How does a protein grip a surface where oily side chains lie among negative charges? The nonpolar groups favor being covered, while the carboxylates need water, hydrogen-bond donors or positive partners. A largely helical site on YhcO, an uncharacterized protein from Escherichia coli O157:H7, poses this problem to a nanobody.

Target sequence: MNIYTFDFDEIESQEDFYRDFSQTFGLAKDKVRDLDSLWDVLMNDVLPLPLEIEFVHLGEKTRRRFGALILLFDEAEEELEGHLRFNVRH

Starting nanobody: EVQVVESGGGLVQPGGSLRLSCAASGFPPGVRMGLMGWYRQAPGNQHERVAIISLSGTAAYPDSVKGRFTISRDNAKNTGYLQMNSLKSEDTAVYYCATVLISPSGDSYIYWGQGTQVTVSS

The two are predicted to dock like this:
Amino acid sequence: MNIYTFDFDEIESQEDFYRDFSQTFGLAKDKVRDLDSLWDVLMNDVLPLPLEIEFVHLGEKTRRRFGALILLFDEAEEELEGHLRFNVRH
Amino acid sequence: EVQVVESGGGLVQPGGSLRLSCAASGFPPGVRMGLMGWYRQAPGNQHERVAIISLSGTAAYPDSVKGRFTISRDNAKNTGYLQMNSLKSEDTAVYYCATVLISPSGDSYIYWGQGTQVTVSS
Repeated sequence: MNIYTFDFDEIESQEDFYRDFSQTFGLAKDKVRDLDSLWDVLMNDVLPLPLEIEFVHLGEKTRRRFGALILLFDEAEEELEGHLRFNVRH
Repeated sequence: EVQVVESGGGLVQPGGSLRLSCAASGFPPGVRMGLMGWYRQAPGNQHERVAIISLSGTAAYPDSVKGRFTISRDNAKNTGYLQMNSLKSEDTAVYYCATVLISPSGDSYIYWGQGTQVTVSS
């Protein structure tokens, strides 16, 4: 299972995340631009499952700012029955 | 001020149906409604996801409700719906709407309604 790590010391905005996510997975510009388009990508067999998404350096302030994003990956992990794994690391 | 309001809960017999509604309003300029979903909580339990739907209509359901519940939305009205059919006593819970609002910058925020009681009882 490949692990794809996103470093929240380098990611300051949700727009930064979407840009980095798209570059990581070779997605066209604007394919993922908000939580809606991200959900569509996660649910529609676009990504090379199985895989793990890992968020690192997610402090308390950053967790609040990205709360909706974190929830979406938790929901996607549950829906995809572990073929997508989601972990938050120190 | 953003408001998220559920309606349509009530008392129903096993095998019955209910339709819940979730209306979102009070958006700041340029903010739009994105993902929405339904969660439920029975006494003594944690919240359980019941349904989620994207703006484009991509929906997902846990096995416990799949085939019985259908989420839908009317994007022009900023309103979502949960059609609940073949209701069982284990569906008894407070049902909460969650909506994701998206700012012009693409930042997203979750808003929760106050909840509506659904009781399935003989």

All structures and outcomes here are computed predictions, not measurements, and real binding may differ. Numbering runs sequentially along each chain, and residues belong to the nanobody unless marked as the target's.

At the start, Leu35 in CDR1 rests against target Leu35, Asp36, Trp39 and Leu72, while Arg32 pairs with target Asp34. CDR2 meets target Trp39 and Asp40, framework Tyr39 and Arg49 engage target Glu75, and CDR3 reaches target Leu35, Ala68 and Leu71. Each design is made from the running best, initially this nanobody, and compared with it.

What happens on changing Leu55 to Arg in CDR2 and Ile110 to Val in CDR3?

Result: The pair is predicted to be harmless, with no gain, so the running best stays. Arg55 keeps the hydrogen bond to target Asp36, which comes from its backbone, but loses leucine's packing there. Valine, one carbon smaller than isoleucine, still reaches target Ala68 but no longer target Leu71.

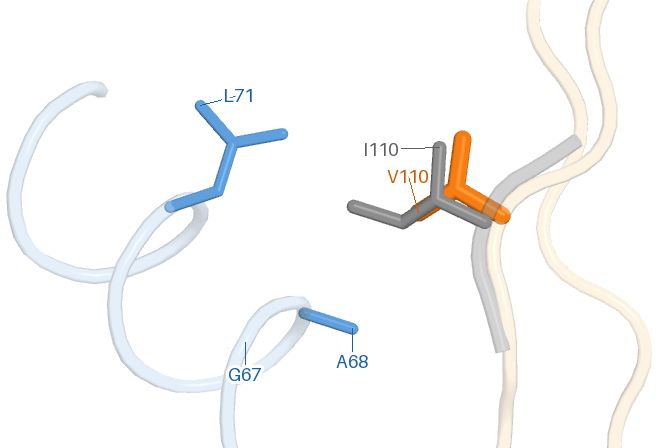
Ile110 to Val near target Gly67, Ala68 and Leu71, with the old side chain gray, the new one orange and target residues blue. Only one of the repeated predictions is pictured each time, with dashes for its possible hydrogen bonds; a bond that most other predictions lack is treated as absent in the text.

How does the design fare with two new amides, Gly34 to Asn in CDR1 and Ser108 to Gln in CDR3?

Result: It ranks slightly lower and is set aside. Asn34 hydrogen-bonds to target Asp34 and the backbone of target Asp36. Gln108 trades a backbone bond to target Gln14 for bonds to target Tyr18 and Leu35. However, Arg32 loses its salt bridge and Leu35 its backbone bond to target Asp36, which may offset the additions.

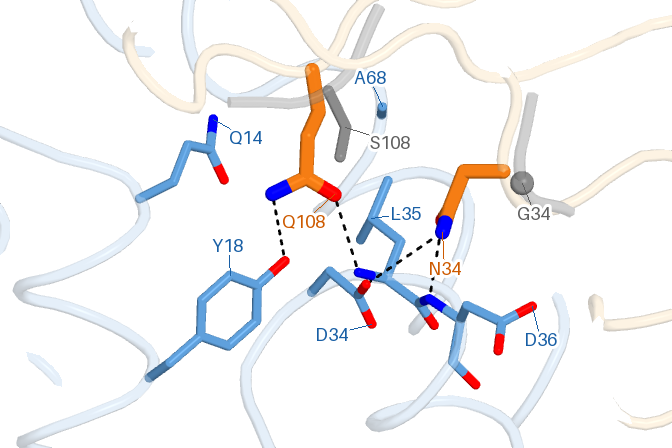
Ser108 to Gln and Gly34 to Asn, with target Gln14, Tyr18, Asp34, Leu35 and Asp36.

What follows from Leu35 to Phe in CDR1 and Ser105 to Asp in CDR3?

Result: These mutations are predicted to weaken binding. Phe35 touches target Trp39 and Leu72 but lets go of target Leu35 and Asp36. The nanobody shifts, perhaps to accommodate the ring, and Tyr39 loses its hydrogen bond to target Glu75. Ser105 grazes target Glu15, whereas aspartate, sharing that residue's charge, finds no lasting partner.

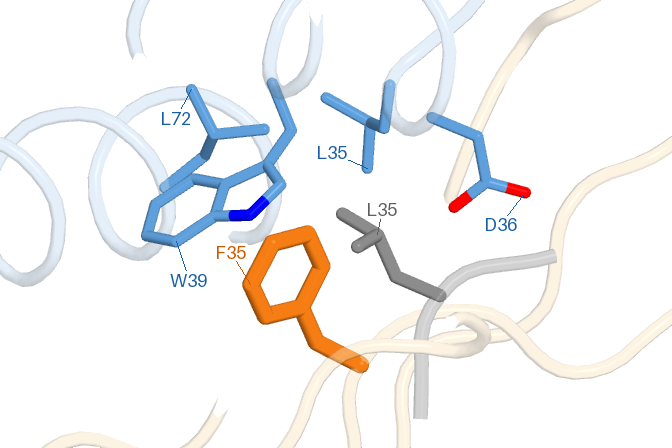
Leu35 to Phe among target Leu35, Asp36, Trp39 and Leu72.

Within CDR2, what is the effect of Ser54 to His with Thr58 to Ser?

Result: The design ranks far worse and cannot be placed reliably on the target. The original hydroxyls hydrogen-bond to target Asp40, and Thr58 also lies against target Trp39 and Met43. Histidine may crowd this arrangement, and serine lacks threonine's methyl group, but their effects cannot be separated.

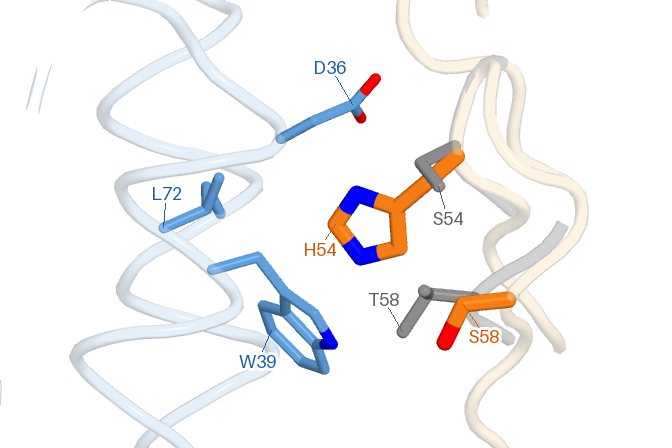
Ser54 to His and Thr58 to Ser near target Asp36, Trp39 and Leu72, with the old binder laid onto the new pose.

And what of Thr58 to Ala, combined with Gly106 to Asn in CDR3?

Result: The ranking hardly moves, and neither mutation is kept. Ala58 gives up threonine's hydrogen bonds and only brushes target Trp39 and Asp40. Asn106, replacing a glycine with marginal contacts, bonds to the backbone of target Arg33 and leans on target Asp34. Either this compensates, or Thr58 matters less than its contacts suggest.

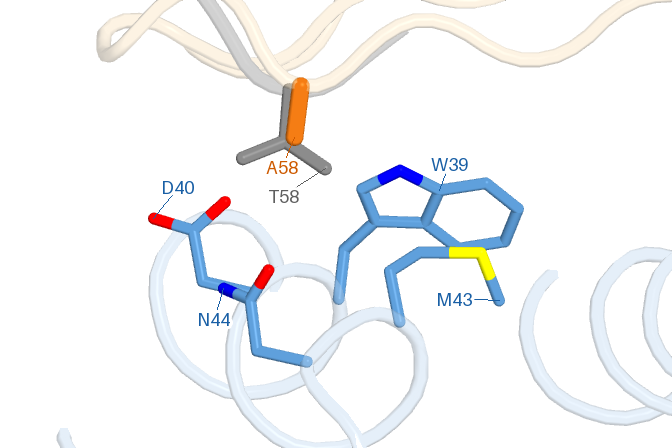
Thr58 to Ala beside target Trp39, Asp40, Met43 and Asn44.

Where does Met36 to Val in CDR1, together with Leu55 to Arg, leave the design?

Result: It outperforms the start in silico and becomes the running best. Neither residue at position 36 holds a steady contact with the target, and Arg55 again keeps just the backbone bond to target Asp36. The contacts do not explain the gain, though arginine may suit the acidic surroundings and valine may alter the loop's support.

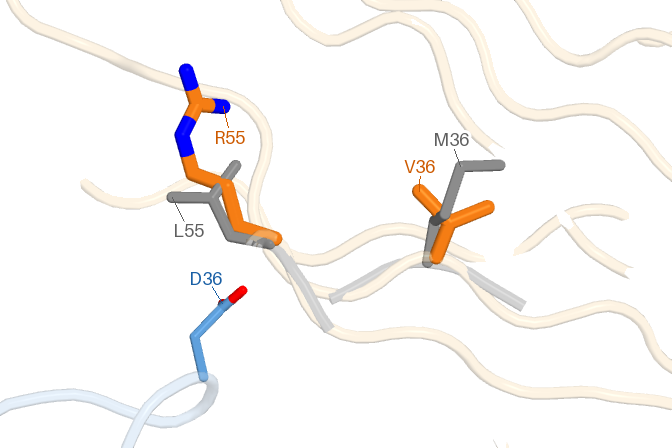
Leu55 to Arg and Met36 to Val, with target Asp36.

With Val36 and Arg55 carried forward, what do Pro28 to Ala in CDR1 and Ile110 to Val do?

Result: Together they are predicted to be harmful. Position 28 stays off the interface, and either side chain at 110 touches target Ala68. Elsewhere, Leu35 regains target Leu72 while Tyr39 stops packing against target Glu75. A looser CDR1 or thinner nonpolar cover could be responsible.

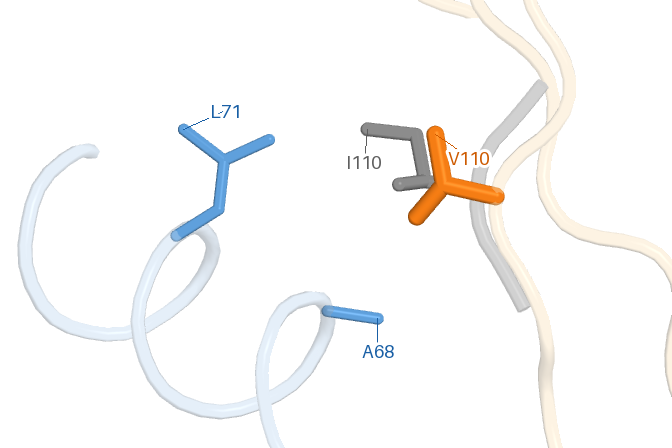
Ile110 to Val beside target Ala68 and Leu71.

What if Ile110 to Val comes with Arg32 to Tyr in CDR1?

Result: This design underperforms the running best in silico. Tyrosine replaces the salt bridge to target Asp34 with a hydrogen bond, removing a positive charge beside an acidic surface. Val110 still meets target Ala68, but Arg55 loses its backbone bond to target Asp36. Either mutation could carry the cost.

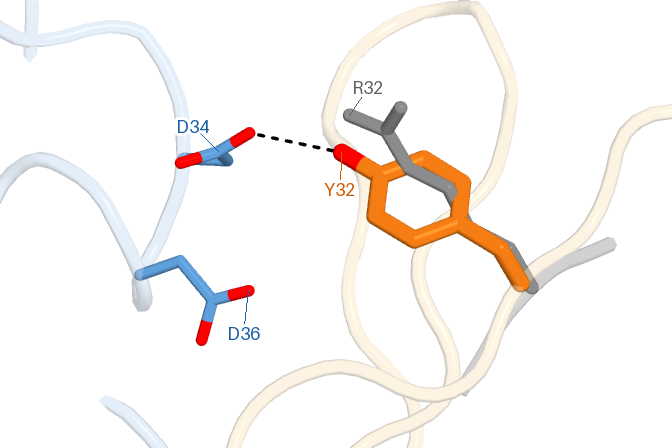
Arg32 to Tyr near target Asp34 and Asp36.

How does Ala59 to Thr in CDR2 combine with Ile110 to Val?

Result: The combination ranks lower. Position 59 has no stable target partner before or after, position 110 keeps target Ala68, and Ile52 gains contact with target Glu75. These contacts offer no explanation, although the recurring valine is a reasonable suspect.

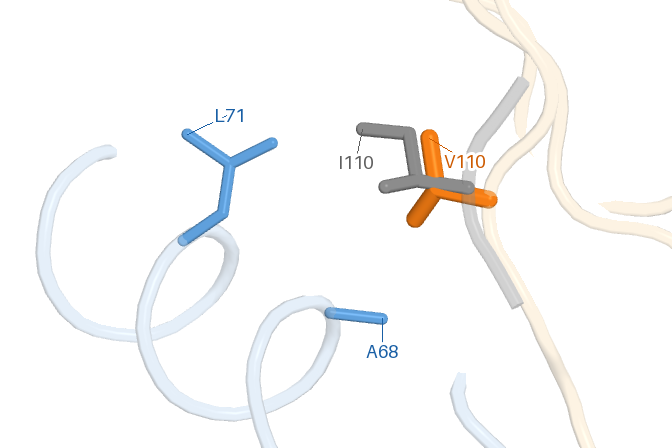
Ile110 to Val, with target Ala68 and Leu71.

What comes of Leu35 to Phe alongside Gly106 to Ser?

Result: Binding is predicted to weaken greatly. Ser106 reaches target Ser13 and hydrogen-bonds to target Arg65, where glycine only skims target Gln14. Phe35 gains target Leu72 but loses its hold on target Asp36. The Arg32 salt bridge and the bond from Ser54 to target Asp40 also disappear. Both phenylalanine designs suggest that a rigid ring here disturbs polar contacts.

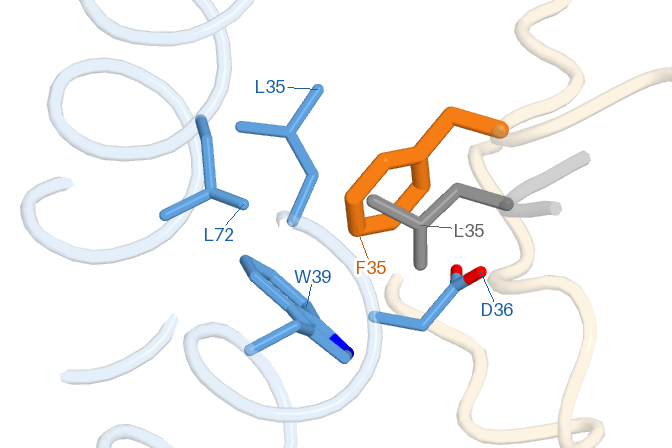
Leu35 to Phe, surrounded by target Leu35, Asp36, Trp39 and Leu72.

How does the interface respond to Arg55 to His in CDR2 and Val100 to Tyr in CDR3?

Result: The design ranks about level, leaving the running best in place. His55 preserves the backbone bond to target Asp36, as leucine and arginine can. Tyr100 keeps valine's contact with target Leu35 and extends to target Ala68. There appears to be room for a ring, without a net benefit in this pairing.

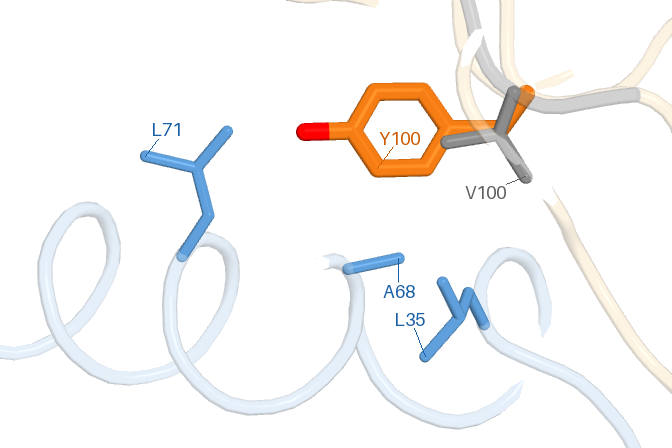
Val100 to Tyr near target Leu35, Ala68 and Leu71.

What happens when CDR3 takes both Ile102 to Ser and Gly106 to Ser?

Result: The pair is predicted to be helpful and joins the running best. Ser102 only grazes target Asp34, against which isoleucine packs, and Ser106 has no persistent contact. Arg32 loses its salt bridge, but Arg55 settles against target Asp36 and Thr58 hydrogen-bonds to target Asn44. A small polar residue may be a better neighbor for a carboxylate than an oily one that screens it from water.

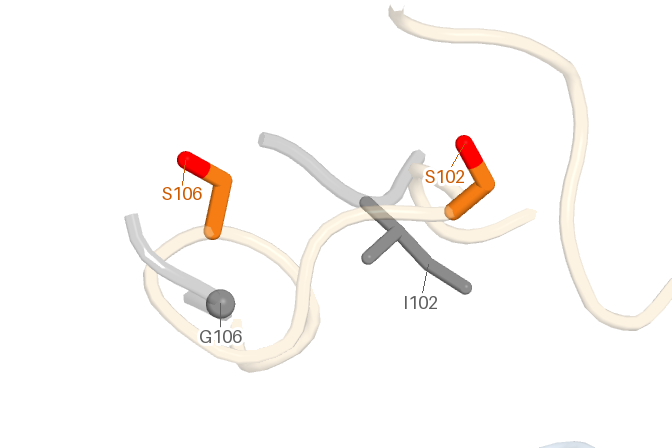
Gly106 to Ser and Ile102 to Ser, with the old binder laid onto the new pose and no target residue close enough to draw.

From this new base, what is the effect of Ser106 to Gly with Ile110 to Val?

Result: The design ranks worse. Gly106 lightly touches target Gln14, Tyr18 and Arg33, and Val110 remains on target Ala68. Thr58 loses its bond to target Asn44, while Arg49 adds a salt bridge to target Glu78. This mixed exchange leaves the cause unclear.

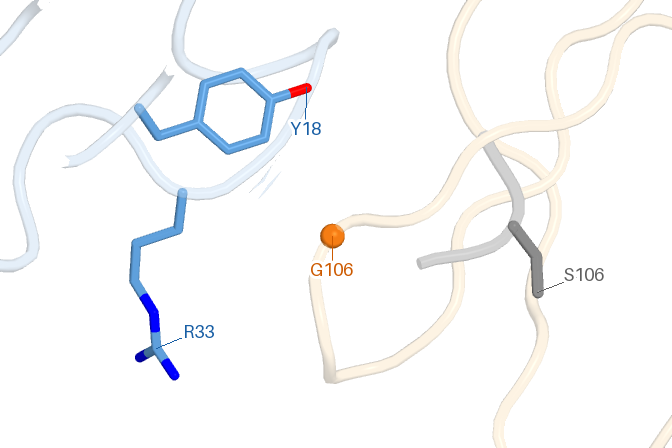
Ser106 to Gly near target Tyr18 and Arg33, with the old binder overlaid on the new pose.

What if Ser106 to Gly is paired with Pro28 to Ala?

Result: These mutations are predicted to be harmless, though they are not adopted. Position 28 remains out of contact, Gly106 skims target Gln14, and the other contacts hold. Since both changes are tolerated here, Val110 looks the likelier liability in the designs where it accompanies them.

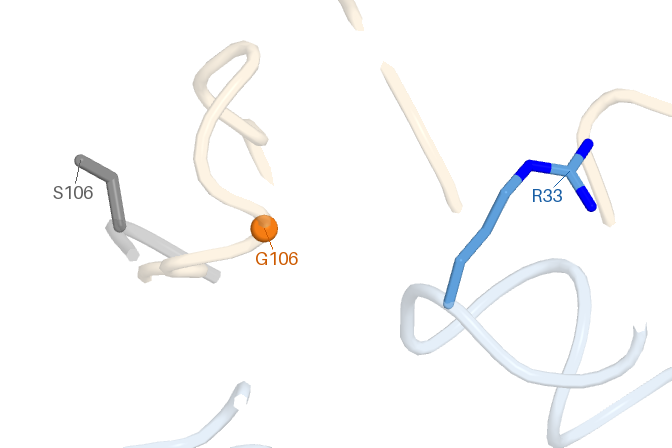
Ser106 to Gly beside target Arg33, with the old binder superimposed on the new pose.

How does Arg32 to Tyr fare in the company of Ser106 to Gly?

Result: It ranks neither clearly higher nor lower, and the running best stands. Arg32 has no steady partner by now, so tyrosine sacrifices no salt bridge in hydrogen-bonding to target Asp34. Gly106 makes only glancing contacts. Thr58 loses target Asn44 and Ile110 loses target Ala68, possibly cancelling any gain.

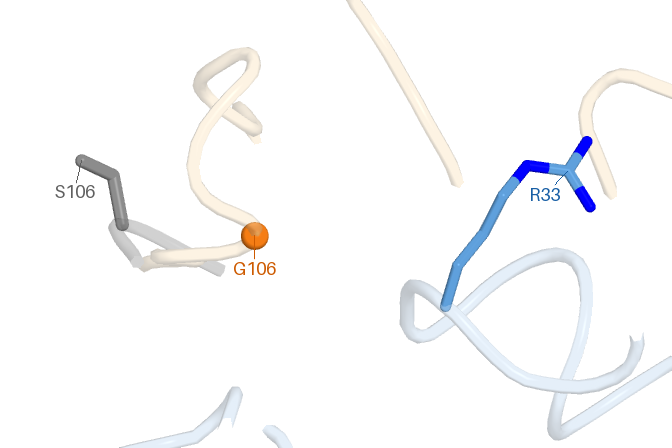
Ser106 to Gly and target Arg33, with the old binder laid onto the new pose.

What do Gly34 to Tyr in CDR1 and Ala60 to Met in CDR2 bring?

Result: They are predicted to be very harmful, and no dependable binding arrangement emerges. In the running best, Gly34 sits at the edge of target Asp36, and the Ala60 methyl fits against target Trp39 and Glu79. One or both places probably lack room for so large a replacement.

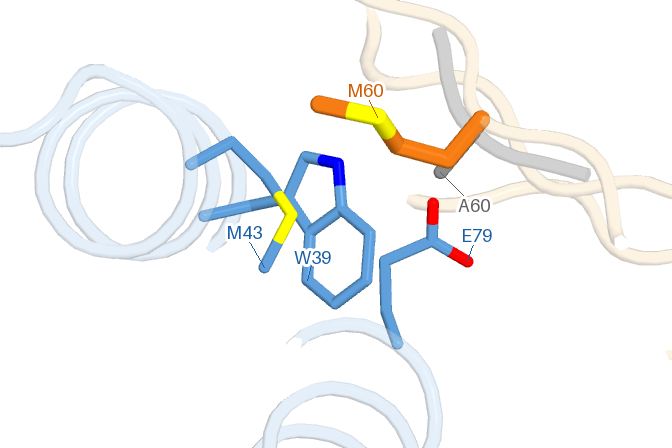
Ala60 to Met near target Trp39, Met43 and Glu79.

What about Ser56 to Arg and Ala60 to Tyr, both in CDR2?

Result: The design ranks far lower, with its placement on the target uncertain. Arginine could in principle pair with an acid, but it removes the hydroxyl that bonds to target Asp40. Tyrosine adds bulk where alanine meets target Trp39 and Glu79. Crowding at position 60 would fit this design and the previous one, although neither isolates it.

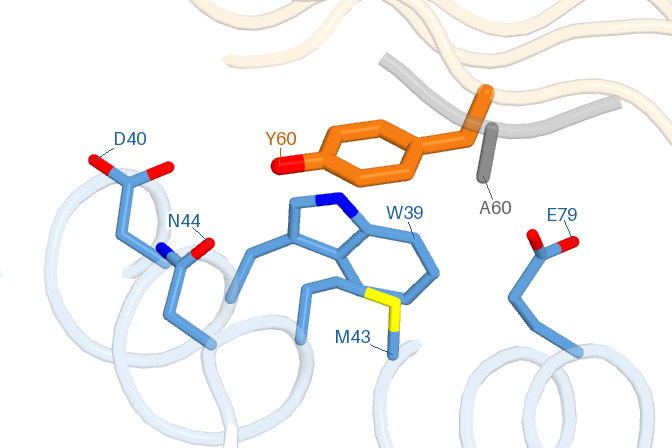
Ala60 to Tyr among target Trp39, Asp40, Met43, Asn44 and Glu79.

How do two threonines compare, from Ala59 to Thr in CDR2 and Ser102 to Thr in CDR3?

Result: They are predicted to strengthen binding, and both enter the running best. Thr59, like alanine, makes no lasting target contact, while Thr102 keeps a hydroxyl and serine's light touch on target Asp34. Arg49 gains a salt bridge to target Glu78, so the benefit may be indirect. Neither mutation can take sole credit.

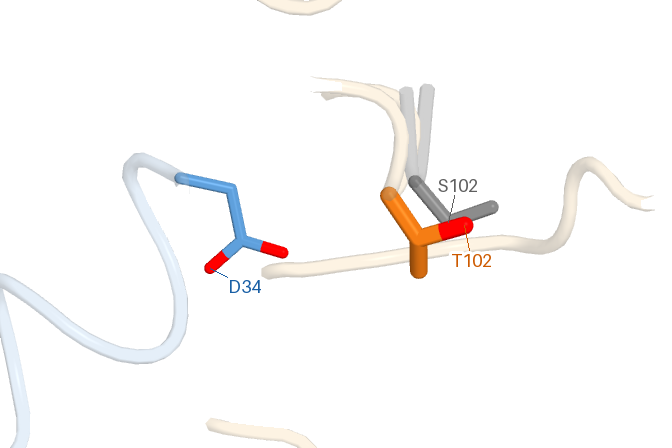
Ser102 to Thr beside target Asp34.

With those threonines present, what follows from Pro28 to Ala and Ile110 to Val?

Result: The design underperforms in silico. Ala28 is away from the target, and Val110 retains target Ala68. Arg49 loses its bridge to target Glu78, while Arg55 pairs with target Asp34 but also approaches the positive charge of target Arg33. The outcome again suggests a preference for isoleucine at 110.

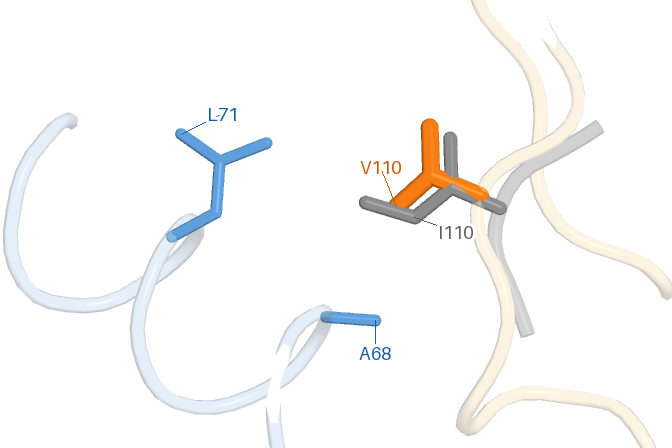
Ile110 to Val next to target Ala68 and Leu71.

The best design overall carries Met36 to Val, Leu55 to Arg, Ala59 to Thr, Ile102 to Thr and Gly106 to Ser. It ranks far better than the start, and its interface is predicted with confidence.

Final nanobody: EVQVVESGGGLVQPGGSLRLSCAASGFPPGVRMGLVGWYRQAPGNQHERVAIISRSGTTAYPDSVKGRFTISRDNAKNTGYLQMNSLKSEDTAVYYCATVLTSPSSDSYIYWGQGTQVTVSS

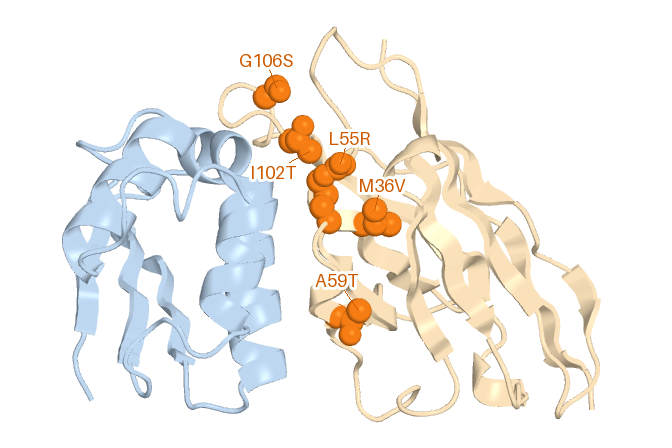
The whole final complex, with the target pale blue, the binder pale orange and side chains that differ from the start as orange spheres.

For this target, the predictions favor modestly sized nonpolar side chains over the oily patch: Leu35, Ile52 and Ala60 around target Trp39, Val100 on target Leu35, and Ile110 on target Ala68. For the acids, they favor the hydroxyls of Ser54, Ser56 and Thr58 at target Asp40, Tyr39 at target Glu75, and the positive Arg49 among target Glu75, Glu78 and Glu79. Position 55 holds target Asp36 through its backbone and accepts varied side chains, while a small polar residue seems to suit position 102 beside target Asp34.

Because the mutations come in pairs, individual preferences remain inferences. The predictions argue against phenylalanine at 35, bulky residues at 60 or in place of the serines at 54 and 56, and shortening Ile110 to valine. They favor keeping the central packing and its hydrogen bonds intact while adjusting the residues around them.